# Mutating a minibinder against ribose 5-phosphate isomerase B

The target was ribose 5-phosphate isomerase B from unclassified Elusimicrobiota.

Target sequence: MIIAISSDHAGYKLKTQLVEILSKEYKIIDFGTFSEESCDYPYYAKKVAEAVQKGESDRGILLCSTGEGMCIVANKFKGIRAGVCFSDETARLLSEHNFANIICFPTRIKINNIEITAELLYKWTKIWLSTKNSDEERHKRRIEQIKLIEEENFK

Starting minibinder sequence: MKKKEFTAKDFVKEIQKFVKENPDLNNKDEKEFKKEFKKFMKKLLKKYGDKLKKVKYPLMSGKSYTLAKSLLKLGLKPEKITLIQEVSFKLLN

Modelled complex:
């Protein structure tokens, strides 16, 4: 399994720690950023989204302050289903119900007074990757509806 | 002549040389940068063949960002380092 990963400057430290952990189990391509110097997150989100869209990577991981900006950018790409993960349950449901191929993590906020650590992000990544997409027709139908929206809107 | 292994350290040195020998890289757009770096990588692959493909590329290691830090010290913008990573990954995998 090949995982593409990127962050803006806010996610840089956690991204490098997460890469260190994940690279023991997966082939990782790290698109940057590569320092804490302020940068424009859309560039880095685009690189991961393109890699997943083209099938050059199987999954994508995006990190920024809240995860929202990277998620917004990734969803501009046809065939990408990106979601923000902030709990064990959202890590599971993003795979099971939403068939997410890109996961987005917060890094500089507390969620229910829980610090975001590389170990927590690793746990959520494992839940997301190990949870199968639902076989239920209603979930498959909704994914097909997303594809139809893309065909109509992304010429 | 008879040469030993081509190491990750040797690969880092070759990339640093490319950056030093091409001082206008920050001003190139993505397409032109990729074209120049692909040309360099293809020459390197022709010279070293499978020895280059066997090297653990430093930016893919979770232990060290040594190449990235050295390229930043040489004045290369982070976006160009991203392009180096992208092209290198495609050509070596």
């Amino acid at each position: 399994m090949i995982i593409a990963i990127s962050s803006d400057h806010a996610g840089y430290k956690l991204k490098t720690q997460l890469v260190e952990i994940l690279s023991k189990e997966y082939k990782i391509i790290d698109f940057g950023t590569f320092s804490e110097e302020s940068c424009d997150y859309p560039y880095y989100a685009k690189k991961v989204a393109e890699a997943v869209q083209k099938g050059e990577s199987d999954r994508g991981i995006l990190l920024c302050s809240t995860g929202e900006g990277m998620c917004i950018v990734a969803n501009k790409f046809k065939g990408i289903r990106a979601g923000v993960c902030f709990s064990d349950e959202t890590a599971r449901l993003l795979s099971e119900h939403n068939f997410a191929n890109i996961i987005c993590f917060p890094t500089r906020i507390k969620i229910n007074n829980i610090e975001i650590t590389a170990e927590l992000l690793y746990k959520w990544t494992k839940i997301w990757l190990s949870t199968k997409n639902s076989d239920e027709e209603r979930h498959k139908r909704r994914i097909e509806q997303i594809k139809l929206i893309e065909e109509e809107n992304f010429k | 002549m008879k040469k030993k292994e081509f190491t990750a350290k040797d690969f880092v040195k070759e990339i640093q040389k490319f950056v030093k020998e091409n001082p206008d890289l920050n001003n190139k757009d993505e397409k032109e940068f990729k074209k120049e770096f692909k040309k360099f990588m293809k020459k390197l692959l022709k010279k070293y063949g499978d020895k280059l493909k066997k090297v653990k590329y430093p930016l893919m290691s979770g232990k060290s960002y040594t190449l990235a830090k050295s390229l930043l010290k040489l004045g290369l913008k982070p976006e160009k380092i991203t392009l180096i990573q992208e092209v290198s990954f495609k050509l070596l995998n």

All structures and effects on binding were computed with a model, and none was measured.

## Step 1: G62→A + P78→Q

Binder G62 (helix 4) grazed target V19, E20 and S23, while binder P78 (helix 5) grazed target T33, F34 and Y44. Predicted affinity increased, and both mutations entered the parent sequence. A62 made only light contact, but Q78 packed against target T33 and hydrogen-bonded to the F34 backbone. That bond may explain the gain, though neither mutation was tested alone.

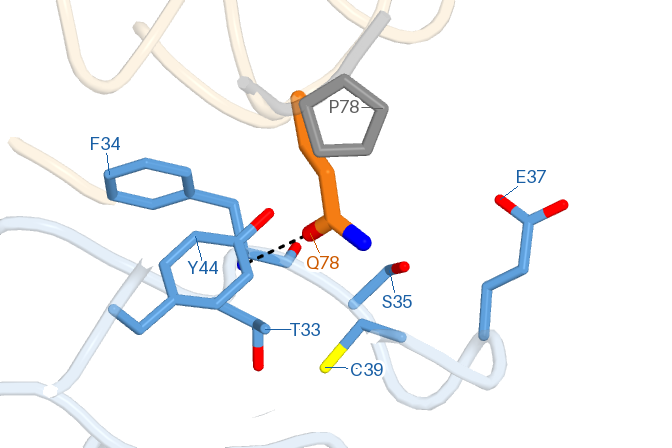
P78→Q near target T33, F34 and S35, with the old side chain gray, the new one orange and target residues blue. Throughout, dashed lines are the polar contacts of just the one model drawn; only those that persist from model to model count as bonds in the text.

## Step 2: Q78→M

Methionine replaced the binder glutamine that contacted target T33 and F34. This was predicted to weaken binding greatly, so Q78 stayed. The variant could not be placed reliably on the target. Methionine is similar in length but has no side-chain amide, suggesting that the hydrogen bond mattered.

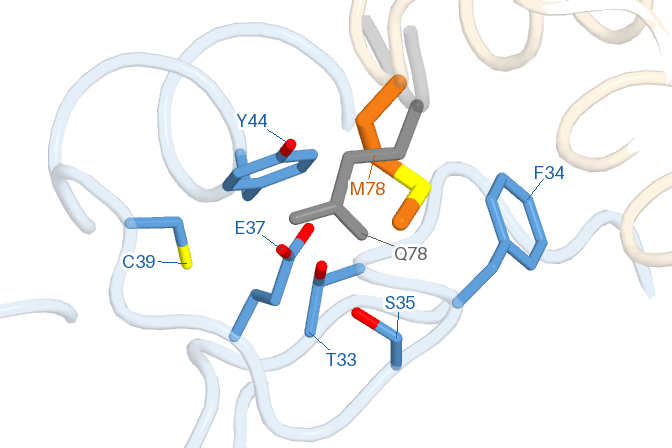
Q78→M beside target T33, F34 and S35.

## Step 3: L72→S + F89→Y

Binder L72 (helix 4) rested on target F34, and binder F89 (helix 5) on target I2, I29 and E56. The pair was far inferior by the score and was dropped. S72 had no stable contact, and Y89 kept only target I29. Either polar replacement could have spoiled hydrophobic packing.

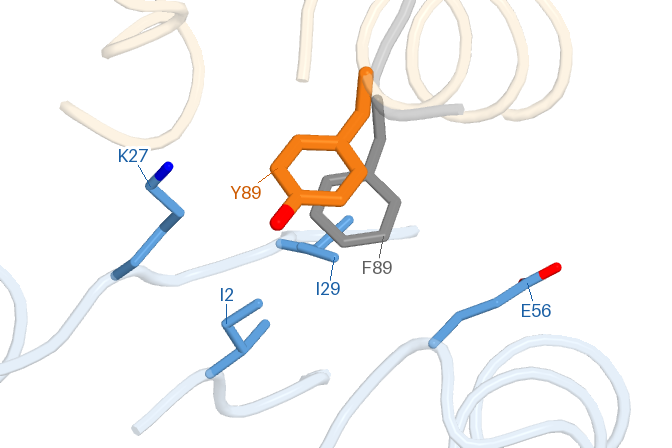
F89→Y near target I2, K27, I29 and E56.

## Step 4: K9→E + K56→R

Neither binder K9 (helix 1) nor K56 (helix 3) touched the target consistently. The mutations were expected to help, and both were kept. E9 remained out of contact, while R56 approached the like-charged target K27. Binder M60 gained a backbone-to-backbone hydrogen bond with target D30, and binder L72 lost its packing on target F34. Any benefit was probably indirect.

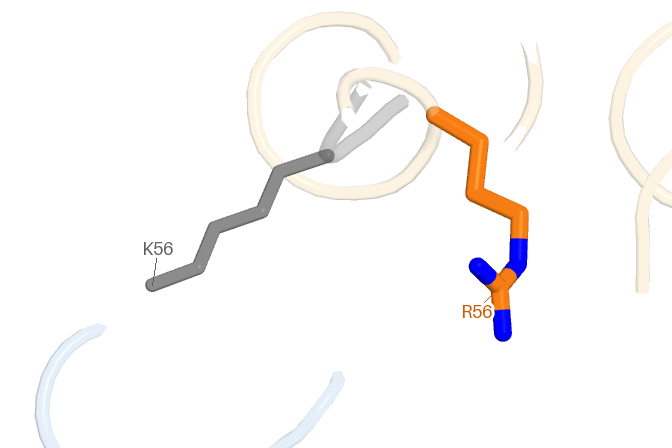
K56→R, with no target residue close enough to draw.

## Step 5: A8→L

Binder A8 (helix 1) had no stable target contact. Leucine was predicted to strengthen binding and joined the parent sequence. L8 made no stable contact either, but binder M60 now packed against target K27, and its backbone bond moved from target D30 to I28. Binder R56 and Y57 no longer met target K27. The larger side chain may have adjusted the binder's own packing, repositioning helix 3.

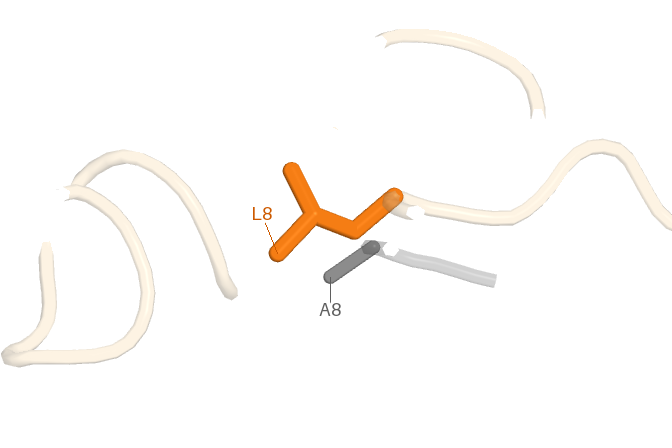
A8→L, with no target residue within drawing range.

## Step 6: T82→F

Binder T82 (helix 5) hydrogen-bonded to the target F31 backbone and nestled against F31, Y43 and K47. Predicted affinity decreased sharply, and T82 was retained. No reliable binding pose emerged. Phenylalanine lacks the hydroxyl and was probably too bulky for this site.

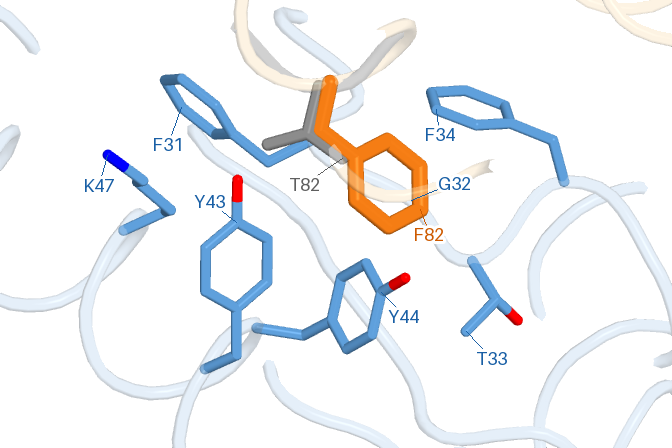
T82→F overlaid on the parent pose, near target F31, Y43 and K47.

## Step 7: Y57→D + L91→E

Binder Y57 (helix 3) and L91 (helix 5) lacked persistent target contacts. Predicted affinity hardly moved, and the parent sequence stood. D57 formed a salt bridge with target K27, while E91 stayed out of contact. The cost of shedding water may have offset the new charge attraction.

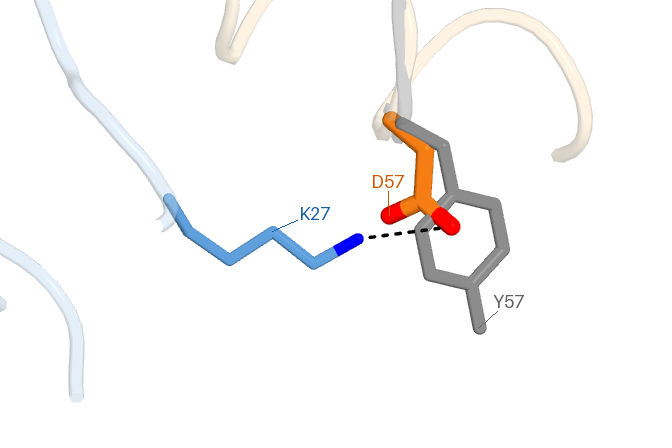
Y57→D beside target K27.

## Step 8: P58→S

Binder P58 (helix 3) did not steadily engage the target. Serine was about equal by the score and was not adopted. S58 also stayed unengaged, and a new hydrogen bond from binder K69 to target Y12 brought no evident benefit.

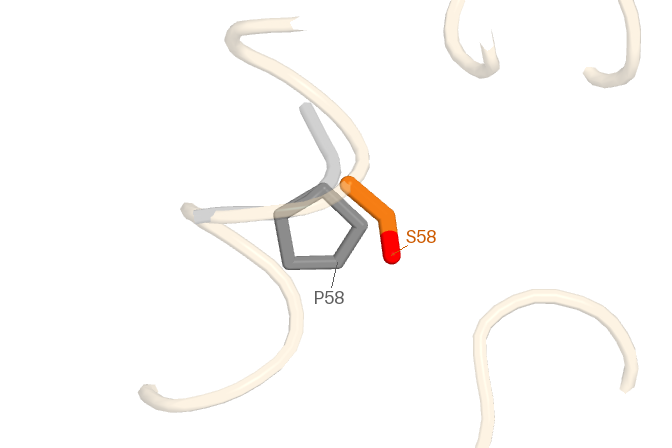
P58→S, with no target residue near enough to show.

## Step 9: Y65→Q

Binder Y65 (helix 4) hydrogen-bonded to target K15 and D30 and lay against T16, V19, D30 and F34. The mutation was expected neither to help nor to hurt, so Y65 remained. Q65 kept only the packing with target T16, while binder E79 gained a hydrogen bond to target Y44. The tyrosine apparently contributed less than its contacts suggested.

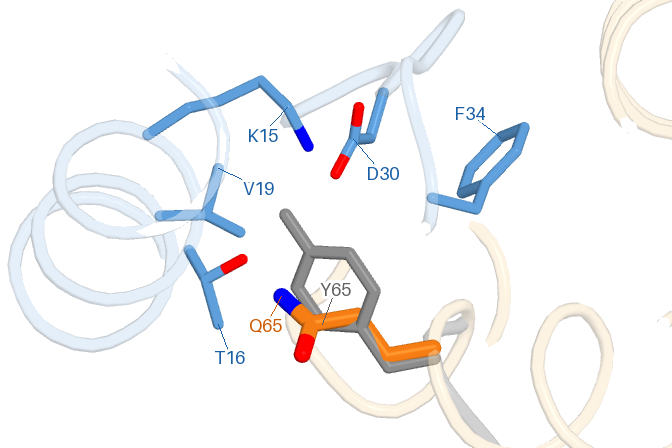
Y65→Q among target K15, T16, V19, D30 and F34.

## Step 10: E79→M + T82→W

Binder E79 (helix 5) met target Y43 through packing and a backbone hydrogen bond, and binder T82 sat against target F31, Y43 and K47. The pair was predicted to weaken binding severely and was discarded. The model found no dependable pose. As in step 6, a large ring at position 82 probably did not fit, though M79 may have contributed.

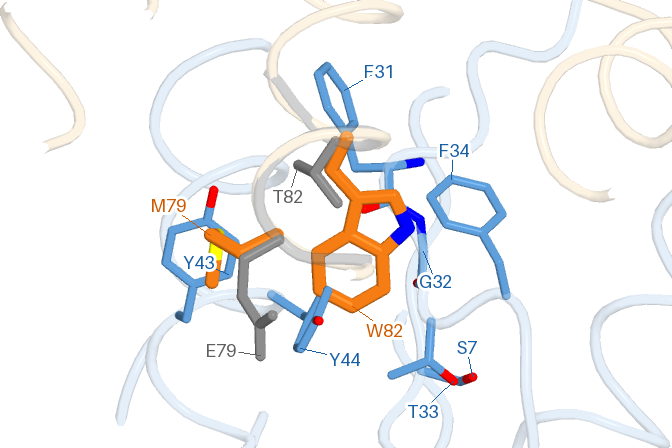
E79→M + T82→W overlaid on the parent pose, near target F31, Y43 and Y44.

## Step 11: A68→E

The methyl group of binder A68 (helix 4) lay against target F34. Glutamate was expected to hurt badly and was rejected. The binder's placement became uncertain, plausibly because a longer, charged side chain did not suit close contact with an aromatic ring.

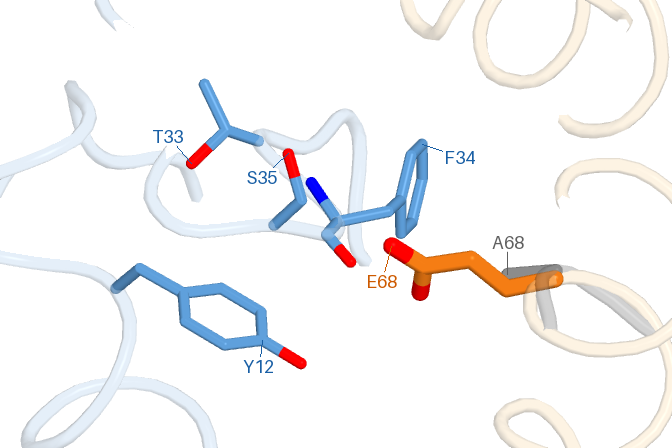
A68→E laid onto the parent pose, beside target Y12, T33, F34 and S35.

## Step 12: K34→R + E79→W

Binder K34 (helix 2) sat near the like-charged target K47, and binder E79 contacted target Y43. Predicted affinity fell steeply, and neither mutation was kept. No trustworthy pose was available to explain why. Arginine preserved the charge, making the bulky W79 the likelier cause, although it was not isolated.

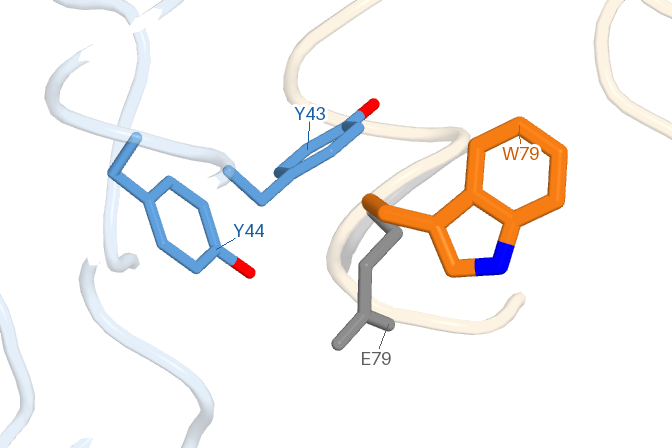
E79→W laid onto the parent pose, beside target Y43 and Y44.

## Step 13: Y65→T + K90→R

Binder Y65 spanned target K15, T16, V19, D30 and F34, while binder K90 (helix 5) touched target E56 near the like-charged K54. The variant roughly tied with the parent sequence by the score and was set aside. T65 lost steady contact, and R90 added a salt bridge to target E56. The effects may have cancelled, but step 9 had already suggested that Y65 was replaceable.

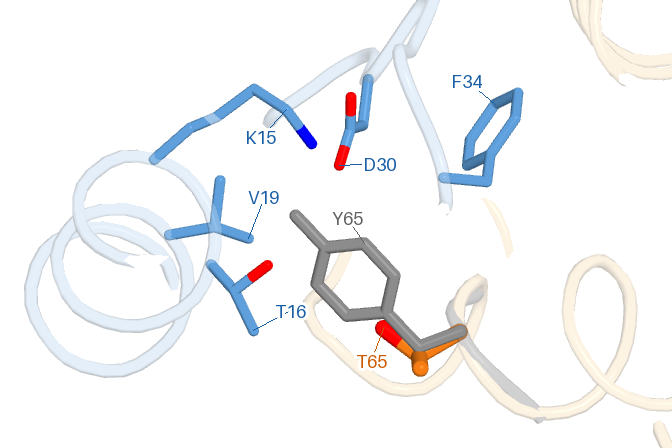
Y65→T near target K15, T16, V19, D30 and F34.

## Step 14: E30→Y + S61→V

Binder E30 (helix 2) formed a salt bridge with target K47, and binder S61, in a loop, brushed target V19, S23 and I28. A large decrease in predicted affinity ruled the pair out. The complex could not be modelled confidently. Removing the acid, crowding the loop with a branched side chain, or both could have been responsible.

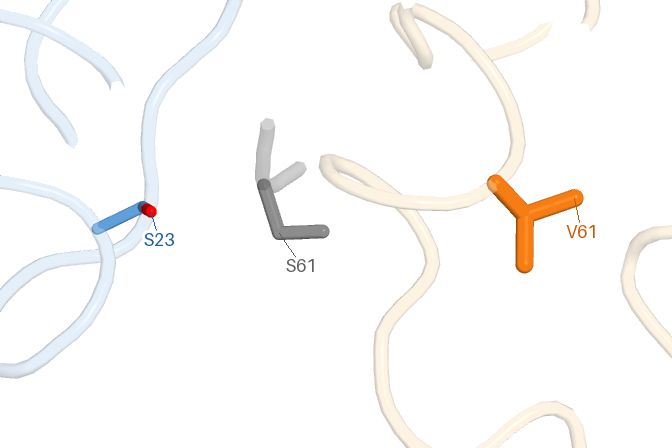
S61→V overlaid on the parent pose, beside target S23.

## Step 15: S61→A + A62→T

Binder S61 lightly touched target V19, S23 and I28, and binder A62 rested against target E20. The variant was far inferior by the score and was not kept. A61 retained the light contacts, but T62 only grazed target S23, and binder M60 lost its backbone bond to target I28. Either mutation may have displaced this segment.

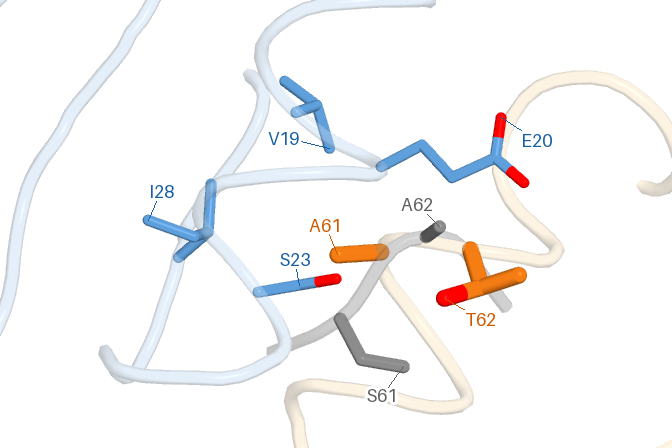
S61→A + A62→T near target V19, E20, S23 and I28.

## Step 16: A62→G + I81→A

Binder A62 contacted target E20, and binder I81 (helix 5) leaned on target F34. Trimming both was predicted to weaken binding greatly, so the parent sequence stood. G62 only skimmed target V19 and S23, while A81 still reached target F34. Glycine may have loosened helix 4, and alanine probably covered less of the aromatic ring.

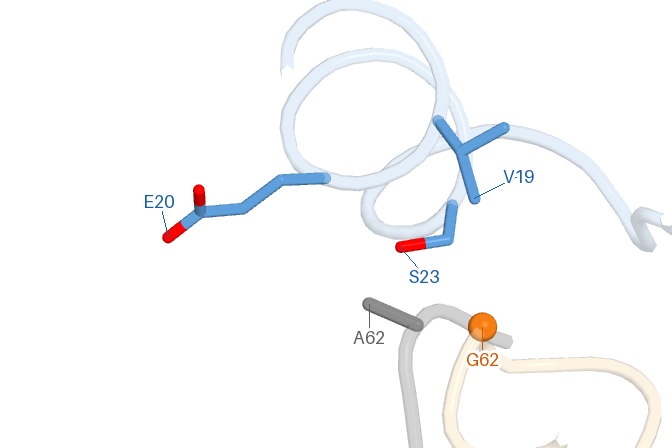
A62→G near target V19, E20 and S23.

## Step 17: S61→Y + A62→D

Binder S61 bordered target V19, S23 and I28, with binder A62 against target E20. These mutations were expected to hurt substantially and were dropped. Y61 packed against target S23, but D62 had no stable contact, and the bond between binder M60 and target I28 disappeared. Repulsion from target E20 and added bulk in the loop were both plausible causes.

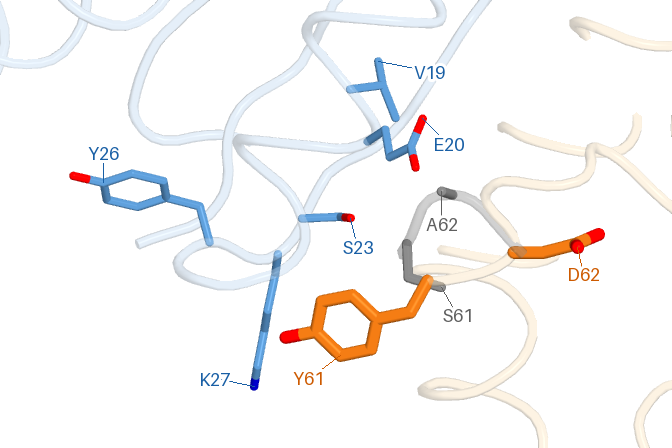
S61→Y + A62→D near target V19, E20, S23, Y26 and K27.

## The best design

The best design came from step 5 and carried A8→L + K9→E + K56→R + G62→A + P78→Q. It was far superior to the start by the score, with a confidently predicted interface.

Final sequence: MKKKEFTLEDFVKEIQKFVKENPDLNNKDEKEFKKEFKKFMKKLLKKYGDKLKKVRYPLMSAKSYTLAKSLLKLGLKQEKITLIQEVSFKLLN

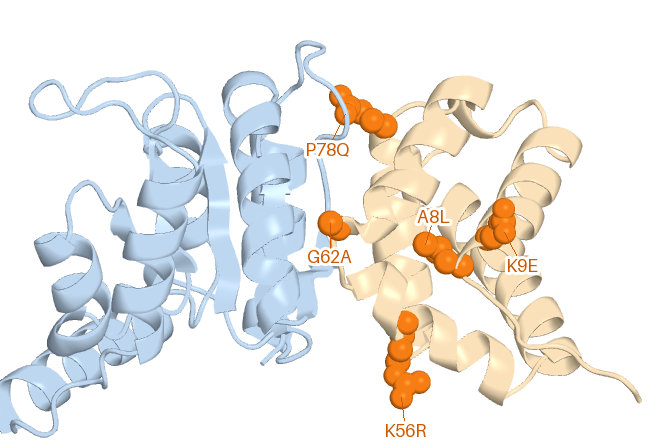
The final complex, with the target pale blue, the binder pale orange and side chains that differ from the start as orange spheres.

## What the predictions favored

The predictions favored hydrogen bonds to the target backbone, surrounded by close packing. The clearest cases were on binder helix 5: an amide at Q78, reaching target F34 and S35, and a small hydroxyl side chain at T82, reaching target F31. Binder Q85 and the M60 backbone added bonds to target D30 and I28, though neither position was mutated.

Nonpolar binder residues A68, L72 and I81 covered target F34, and binder F89 covered target I2 and I29. Binder E30 and E86 paired with target K47, binder E79 lay on target Y43, and the small binder residues S61 and A62 suited the target helix around E20 and S23. Of these, only A68 was tested alone. Away from the interface, leucine was preferred to alanine at binder position 8.

The changes to avoid were large rings at binder position 82, glutamate at 68, loss of the amide at 78 and, less certainly, added bulk at 61, 62 or 79. Position 65 tolerated smaller polar residues, and variants with extra salt bridges to target K27 or E56 brought no predicted gain.